Side chain changes in a minibinder against a metal-sulfur cluster assembly factor

The target is a metal-sulfur cluster assembly factor from the DPANN group.

Target sequence: MAIQKESAIEVLKKVNDPELNIDVWTLGLIYDININENNLNIKMTFTTPMCPYGPWLVEDIKKKLSEIKGVNSVNIEITFNPPWQPSEELRAMLGV

Starting binder sequence: SPFDAALAILFLLRLARRLPREPLSEATLRRFFREFAREYGHDPDSERDFRFVARAVRRRLGNR

Predicted starting complex, target first:
Amino acid sequence: MAIQKESAIEVLKKVNDPELNIDVWTLGLIYDININENNLNIKMTFTTPMCPYGPWLVEDIKKKLSEIKGVNSVNIEITFNPPWQPSEELRAMLGV
Amino acid sequence: SPFDAALAILFLLRLARRLPREPLSEATLRRFFREFAREYGHDPDSERDFRFVARAVRRRLGNR
């Protein structure tokens, strides 16, 4: 019955940023995953503070994480602290 | 301040996605690059950085 953090990560690897068509995990948008009594608490960011698809992306993440068996709730906190920076993995994928 | 090519590429890809019917002419890519440079405090007239970023953007978007 215990939800594994790895299960949440696998779901997040399948959710793409709709403008960049790169998954939110590879983009480094997920800052923290905390599981408390089958409640998933996600801290995340966007690649820009003025992301017009932000609300859609949040709802898509909530929907997909809620489909994990045993999940009671999904709560998402958006933060820009620290400001988002491309990871070394993302830079490599972009050829820079 | 150091130029961040990854941020520039992602910024331009986002603008190109928002304007899907606009051809990606050199003038359009220069306009996008200048917007990035202005927002991030980089030289908007850097030919070297523009050409690097524009090439990478075209590579990812194909023949648009």

Every structure and every effect on binding described here comes from computation, with nothing measured in the laboratory.

The first variant changes the binder's D to E at position 4, in a loop, and L to Y at position 7, in helix 1. It ranks far worse than the start, which remains the working design. Originally, D4 forms a salt bridge with target R91, and L7 rests against target W84 and P86. The variant cannot be placed reliably, so its contacts offer no explanation.

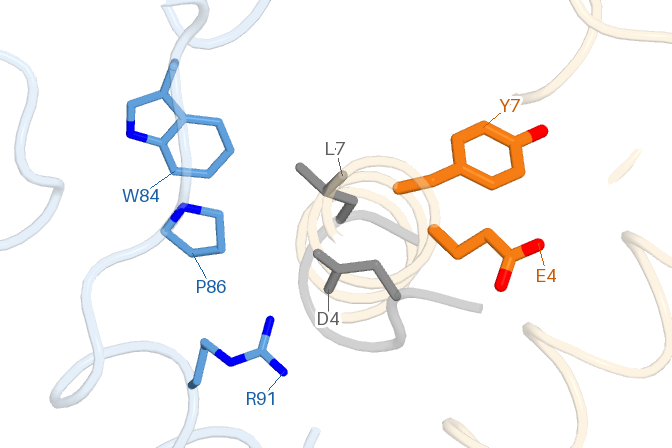
D to E at position 4 and L to Y at position 7, with old side chains gray, new ones orange, and target W84, P86 and R91 blue. Throughout, dashed lines are the polar contacts of just the one model drawn; only those that persist from model to model count as bonds in the text.

Next come I to L at position 9 and R to N at position 18, both in helix 1. The modelled interface deteriorates sharply. I9 touches target L94, and R18 pairs with target E19, a salt bridge that neutral asparagine cannot make. The new binding geometry is uncertain, and either change could be responsible.

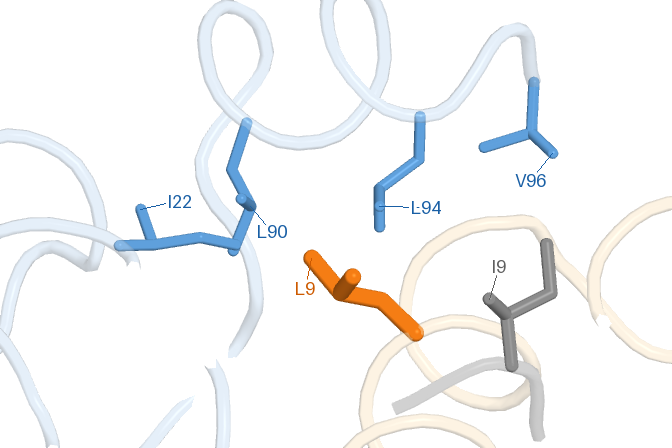
I to L at position 9, laid onto the earlier design's pose, with target I22, L90, L94 and V96.

Changing I to V at position 9 improves the modelled interface. Valine keeps the contact with target L94 and, like isoleucine, branches at the beta carbon, but it is a methyl group smaller and may fit more easily. V9 enters the working design.

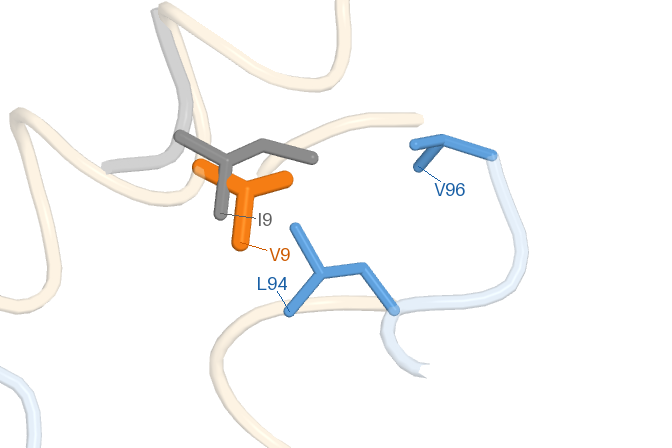
I to V at position 9, beside target L94 and V96.

With A to F at position 5, in helix 1, the ranking is about the same. Both side chains lie against target V96, so the aromatic ring apparently adds little to what a methyl group supplies. A5 stays.

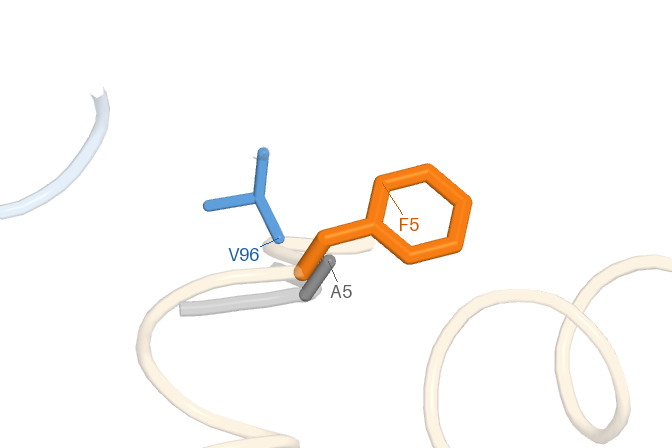
A to F at position 5, beside target V96.

In helix 3, F to T at position 52 is expected to help. Phenylalanine sits against target V96, whereas threonine only grazes it, and binder R17 loses a hydrogen bond to the backbone of target E19. These losses do not explain the gain, though removing a bulky ring may let the binder settle better. The working design now carries V9 and T52.

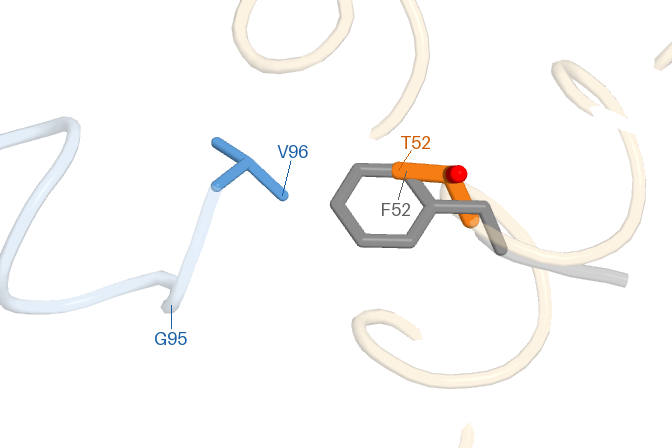
F to T at position 52, near target G95 and V96.

Back in helix 1, V to L at position 9 ranks far worse. Valine contacts target L94, but with leucine the model finds no dependable arrangement of the complex. Since leucine and the starting isoleucine are the same size, shape probably matters here, with branching next to the backbone preferred. V9 is kept.

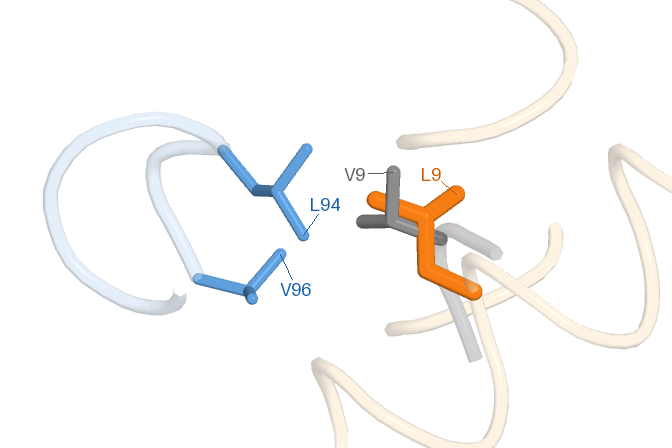
V to L at position 9, beside target L94 and V96.

One residue along, L to W at position 10 is expected to hurt greatly. Leucine touches target L20 and W84, and tryptophan adds I22, P86, L90 and L94. Meanwhile, binder R17 and R60 lose their hydrogen bonds to the target backbone at P18 and N21, and R60 leaves target I22. The large ring may gain its contacts by wedging other parts of the interface apart.

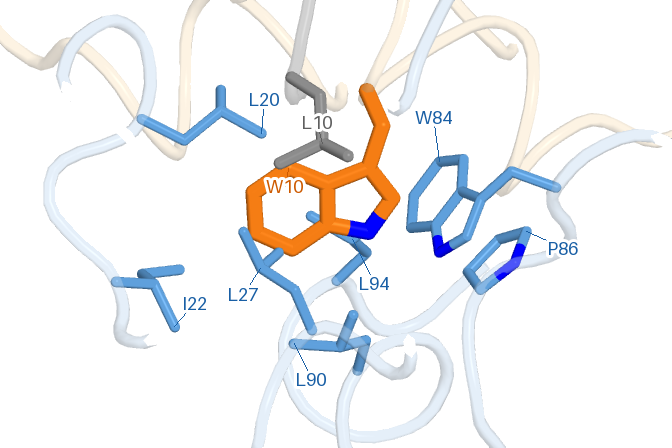
L to W at position 10, among target L20, I22, L27, W84, P86, L90 and L94.

The change of L to A at position 10 leaves the ranking essentially unchanged. Alanine still reaches target L20 and W84, suggesting that this hydrophobic patch need not be filled tightly. The working design retains L10.

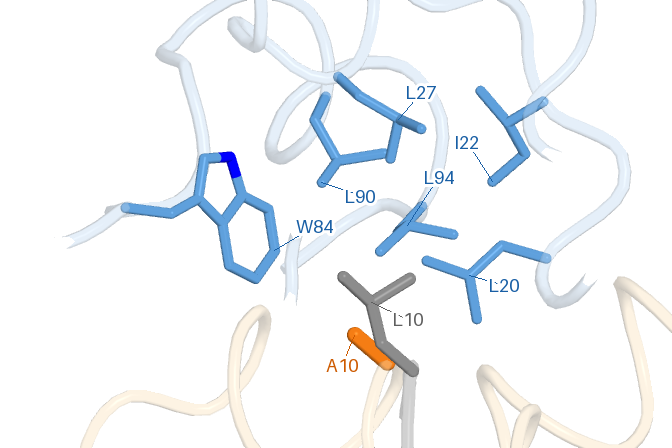
L to A at position 10, among target L20, I22, L27, W84, L90 and L94.

On its own, L to Y at position 7 ranks about level with the working design and is not adopted. Tyrosine lies against target W84 and P86, as leucine does. This points toward D to E at position 4 as the trouble in the first variant, although the binder has since changed elsewhere.

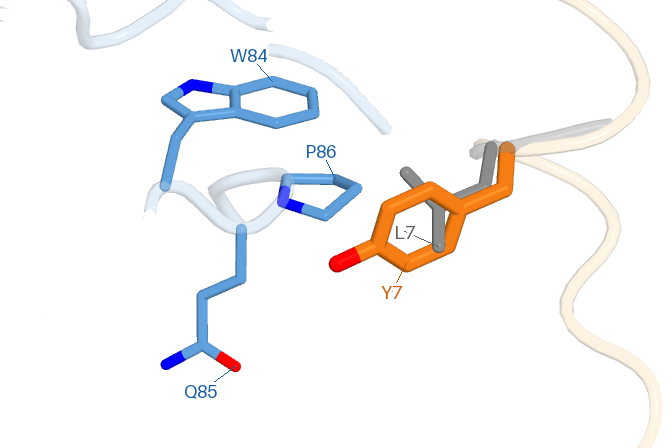
L to Y at position 7, near target W84, Q85 and P86.

With L to M at position 10, the modelled interface deteriorates. Methionine keeps target L20 and W84 and adds T47, while binder R17 comes to rest on target P18. The added contacts do not account for the decline. One possibility is the cost of holding a long, flexible side chain in place.

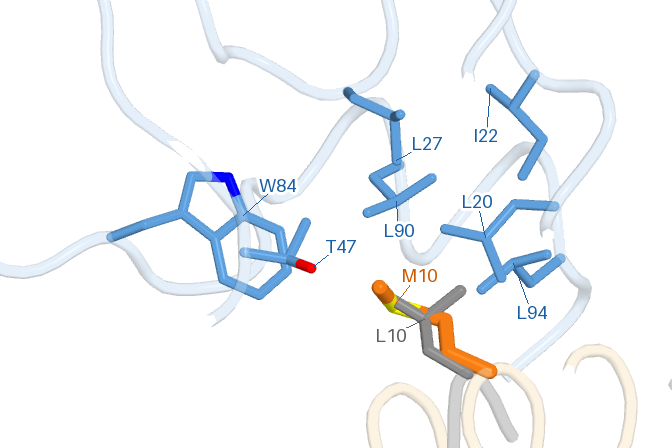
L to M at position 10, among target L20, I22, L27, T47, W84, L90 and L94.

Further along helix 1, R to K at position 14 is expected to make little difference. Lysine preserves the packing against target E19 and L20 and the hydrogen bond to target T47, but loses the salt bridge with E19. That particular charge pair therefore seems dispensable. R14 remains.

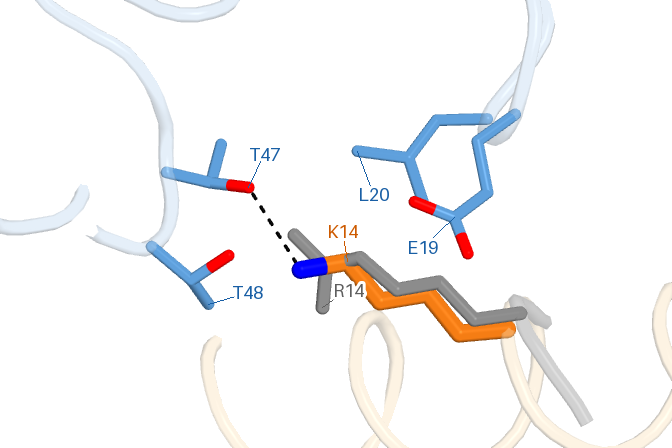
R to K at position 14, near target E19, L20, T47 and T48.

Another variant combines R to N at position 17, in helix 1, with R to E at position 59, in helix 3. It ranks far worse. R17 touches target E19 and hydrogen bonds to the backbone of target P18, while N17 bonds to the E19 backbone instead. R59 donates a hydrogen bond to the backbone of target L94, a role glutamate cannot fill, and E59 makes no lasting contact. Either change may contribute.

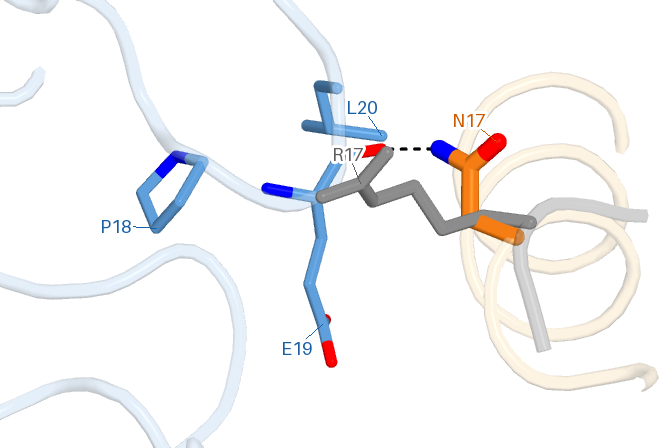
R to N at position 17, near target P18, E19 and L20.

Pairing A to V at position 6, in helix 1, with R to L at position 59 makes the modelled interface deteriorate severely. A6 touches target P86 and R91, and valine adds L90 and V96. L59 gives up the hydrogen bond to target L94, binder R17 loses its bond to target P18, and binder R60 leaves target I22. Crowding at position 6 and the loss of R59 are both plausible causes.

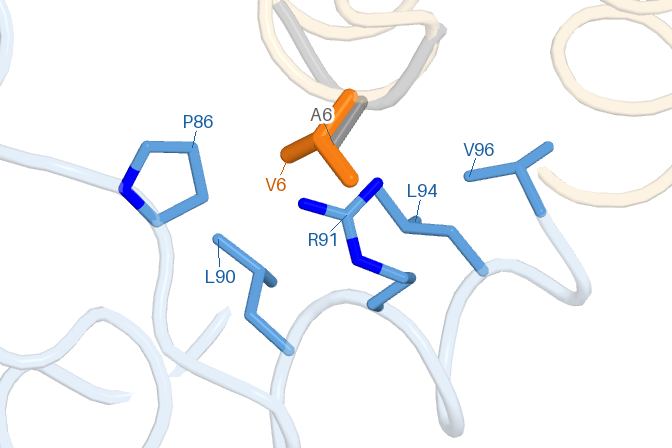
A to V at position 6, among target P86, L90, R91, L94 and V96.

The ranking holds roughly steady for L to I at position 10, so leucine stays. Isoleucine keeps target L20 and W84 and adds T47, L90 and L94, while binder R14 picks up target T48. Touching more of the target does not by itself strengthen predicted binding.

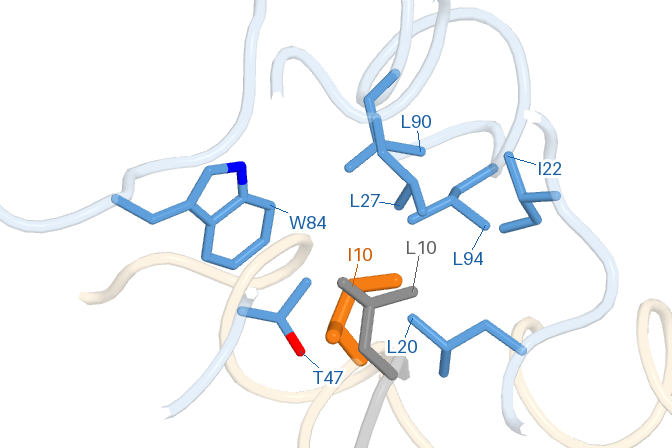
L to I at position 10, among target L20, I22, L27, T47, W84, L90 and L94.

Together, D to L at position 4 and R to E at position 18 are expected to hurt badly. The original residues form salt bridges with target R91 and E19, respectively. Leucine has no charge to offer R91, and glutamate would likely repel E19. This is only an inference, as the variant's placement is unreliable and neither change is tested alone.

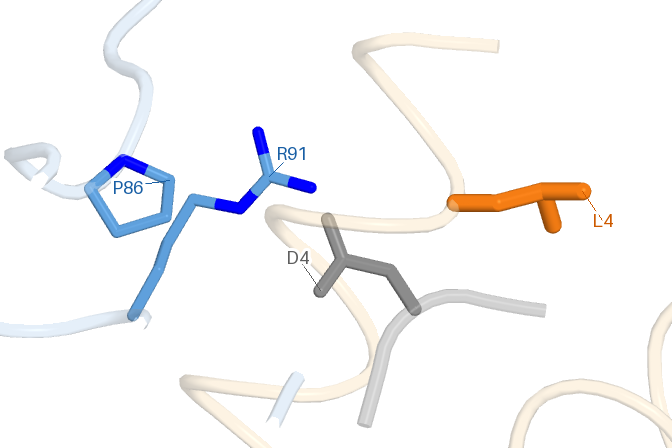
D to L at position 4, near target P86 and R91.

A variant with R to H at position 14 and A to W at position 56, in helix 3, ranks far worse. It yields no trustworthy model of the complex. Histidine may be too short to reproduce arginine's contacts with target E19, L20 and T47. Equally, tryptophan may not fit where A56 just brushes target L94 and V96.

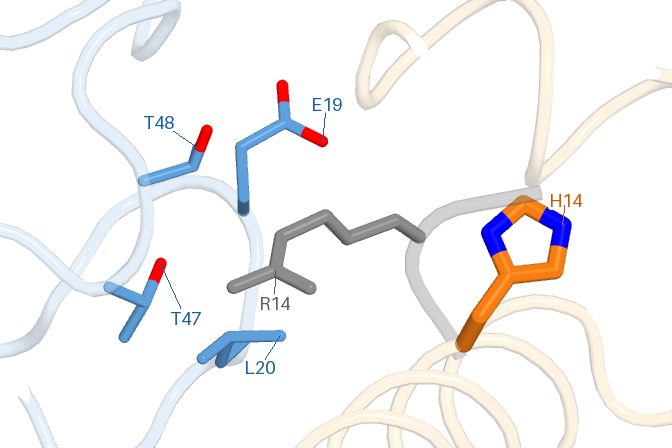
R to H at position 14, near target E19, L20, T47 and T48.

With L to I at position 7 and R to A at position 17, both in helix 1, the modelled interface improves. I7 keeps target P86 but lets go of W84. A17 still touches target E19, without the backbone bond to P18. Binder R14 gains a salt bridge with target D17, and binder R18 takes over its packing against E19. A smaller residue at position 17 may let these arginines rearrange, but the credit cannot be divided between the changes. Both join the working design.

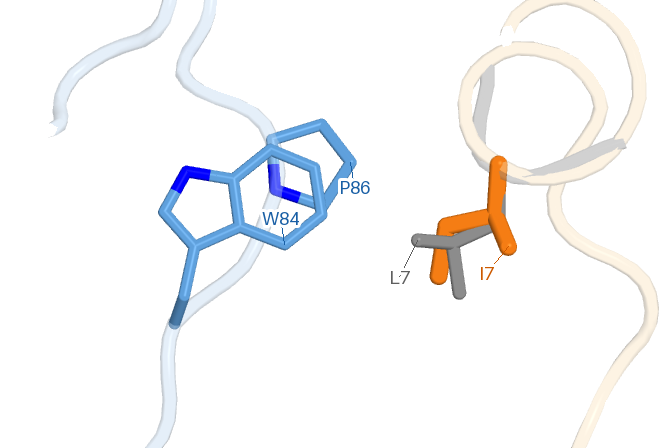
L to I at position 7, beside target W84 and P86.

That design is the best overall. It carries I7, V9, A17 and T52, ranks far better than the start, and has a confidently predicted interface.

Final binder sequence: SPFDAAIAVLFLLRLAARLPREPLSEATLRRFFREFAREYGHDPDSERDFRTVARAVRRRLGNR

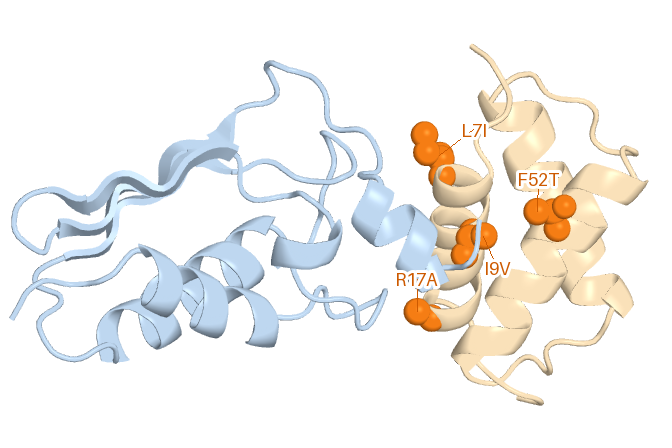
The whole final complex, with the target pale blue, the binder pale orange, and side chains that differ from the start as orange spheres.

Against this target, the predictions favor compact hydrophobic side chains along binder helix 1: A5 on target V96, A6 on P86 and R91, I7 on P86, V9 on L94, and L10 on L20, W84 and L94. Position 9 is selective, with valine ahead of isoleucine and leucine far behind. Position 10 accepts alanine, leucine or isoleucine, while the aromatics tried at positions 5 and 7 are tolerated without benefit. In helix 3, threonine is preferred to phenylalanine at position 52.

Around this core, the predictions favor charged binder residues with matching partners. D4 pairs with target R91, and R18 with target E19. R14 bridges to target D17 and E19 and hydrogen bonds to T47 and Y53, although lysine serves about as well in an earlier design. R59 and R60 hold the target backbone at L94 and N21. Position 17 can be alanine, at least alongside I7.

The clearest things to avoid are leucine at position 9 and tryptophan or methionine at position 10. On the weaker evidence of paired changes, the predictions also discourage replacing binder D4, R18 or R59, putting histidine at position 14, or adding bulk at positions 6 and 56.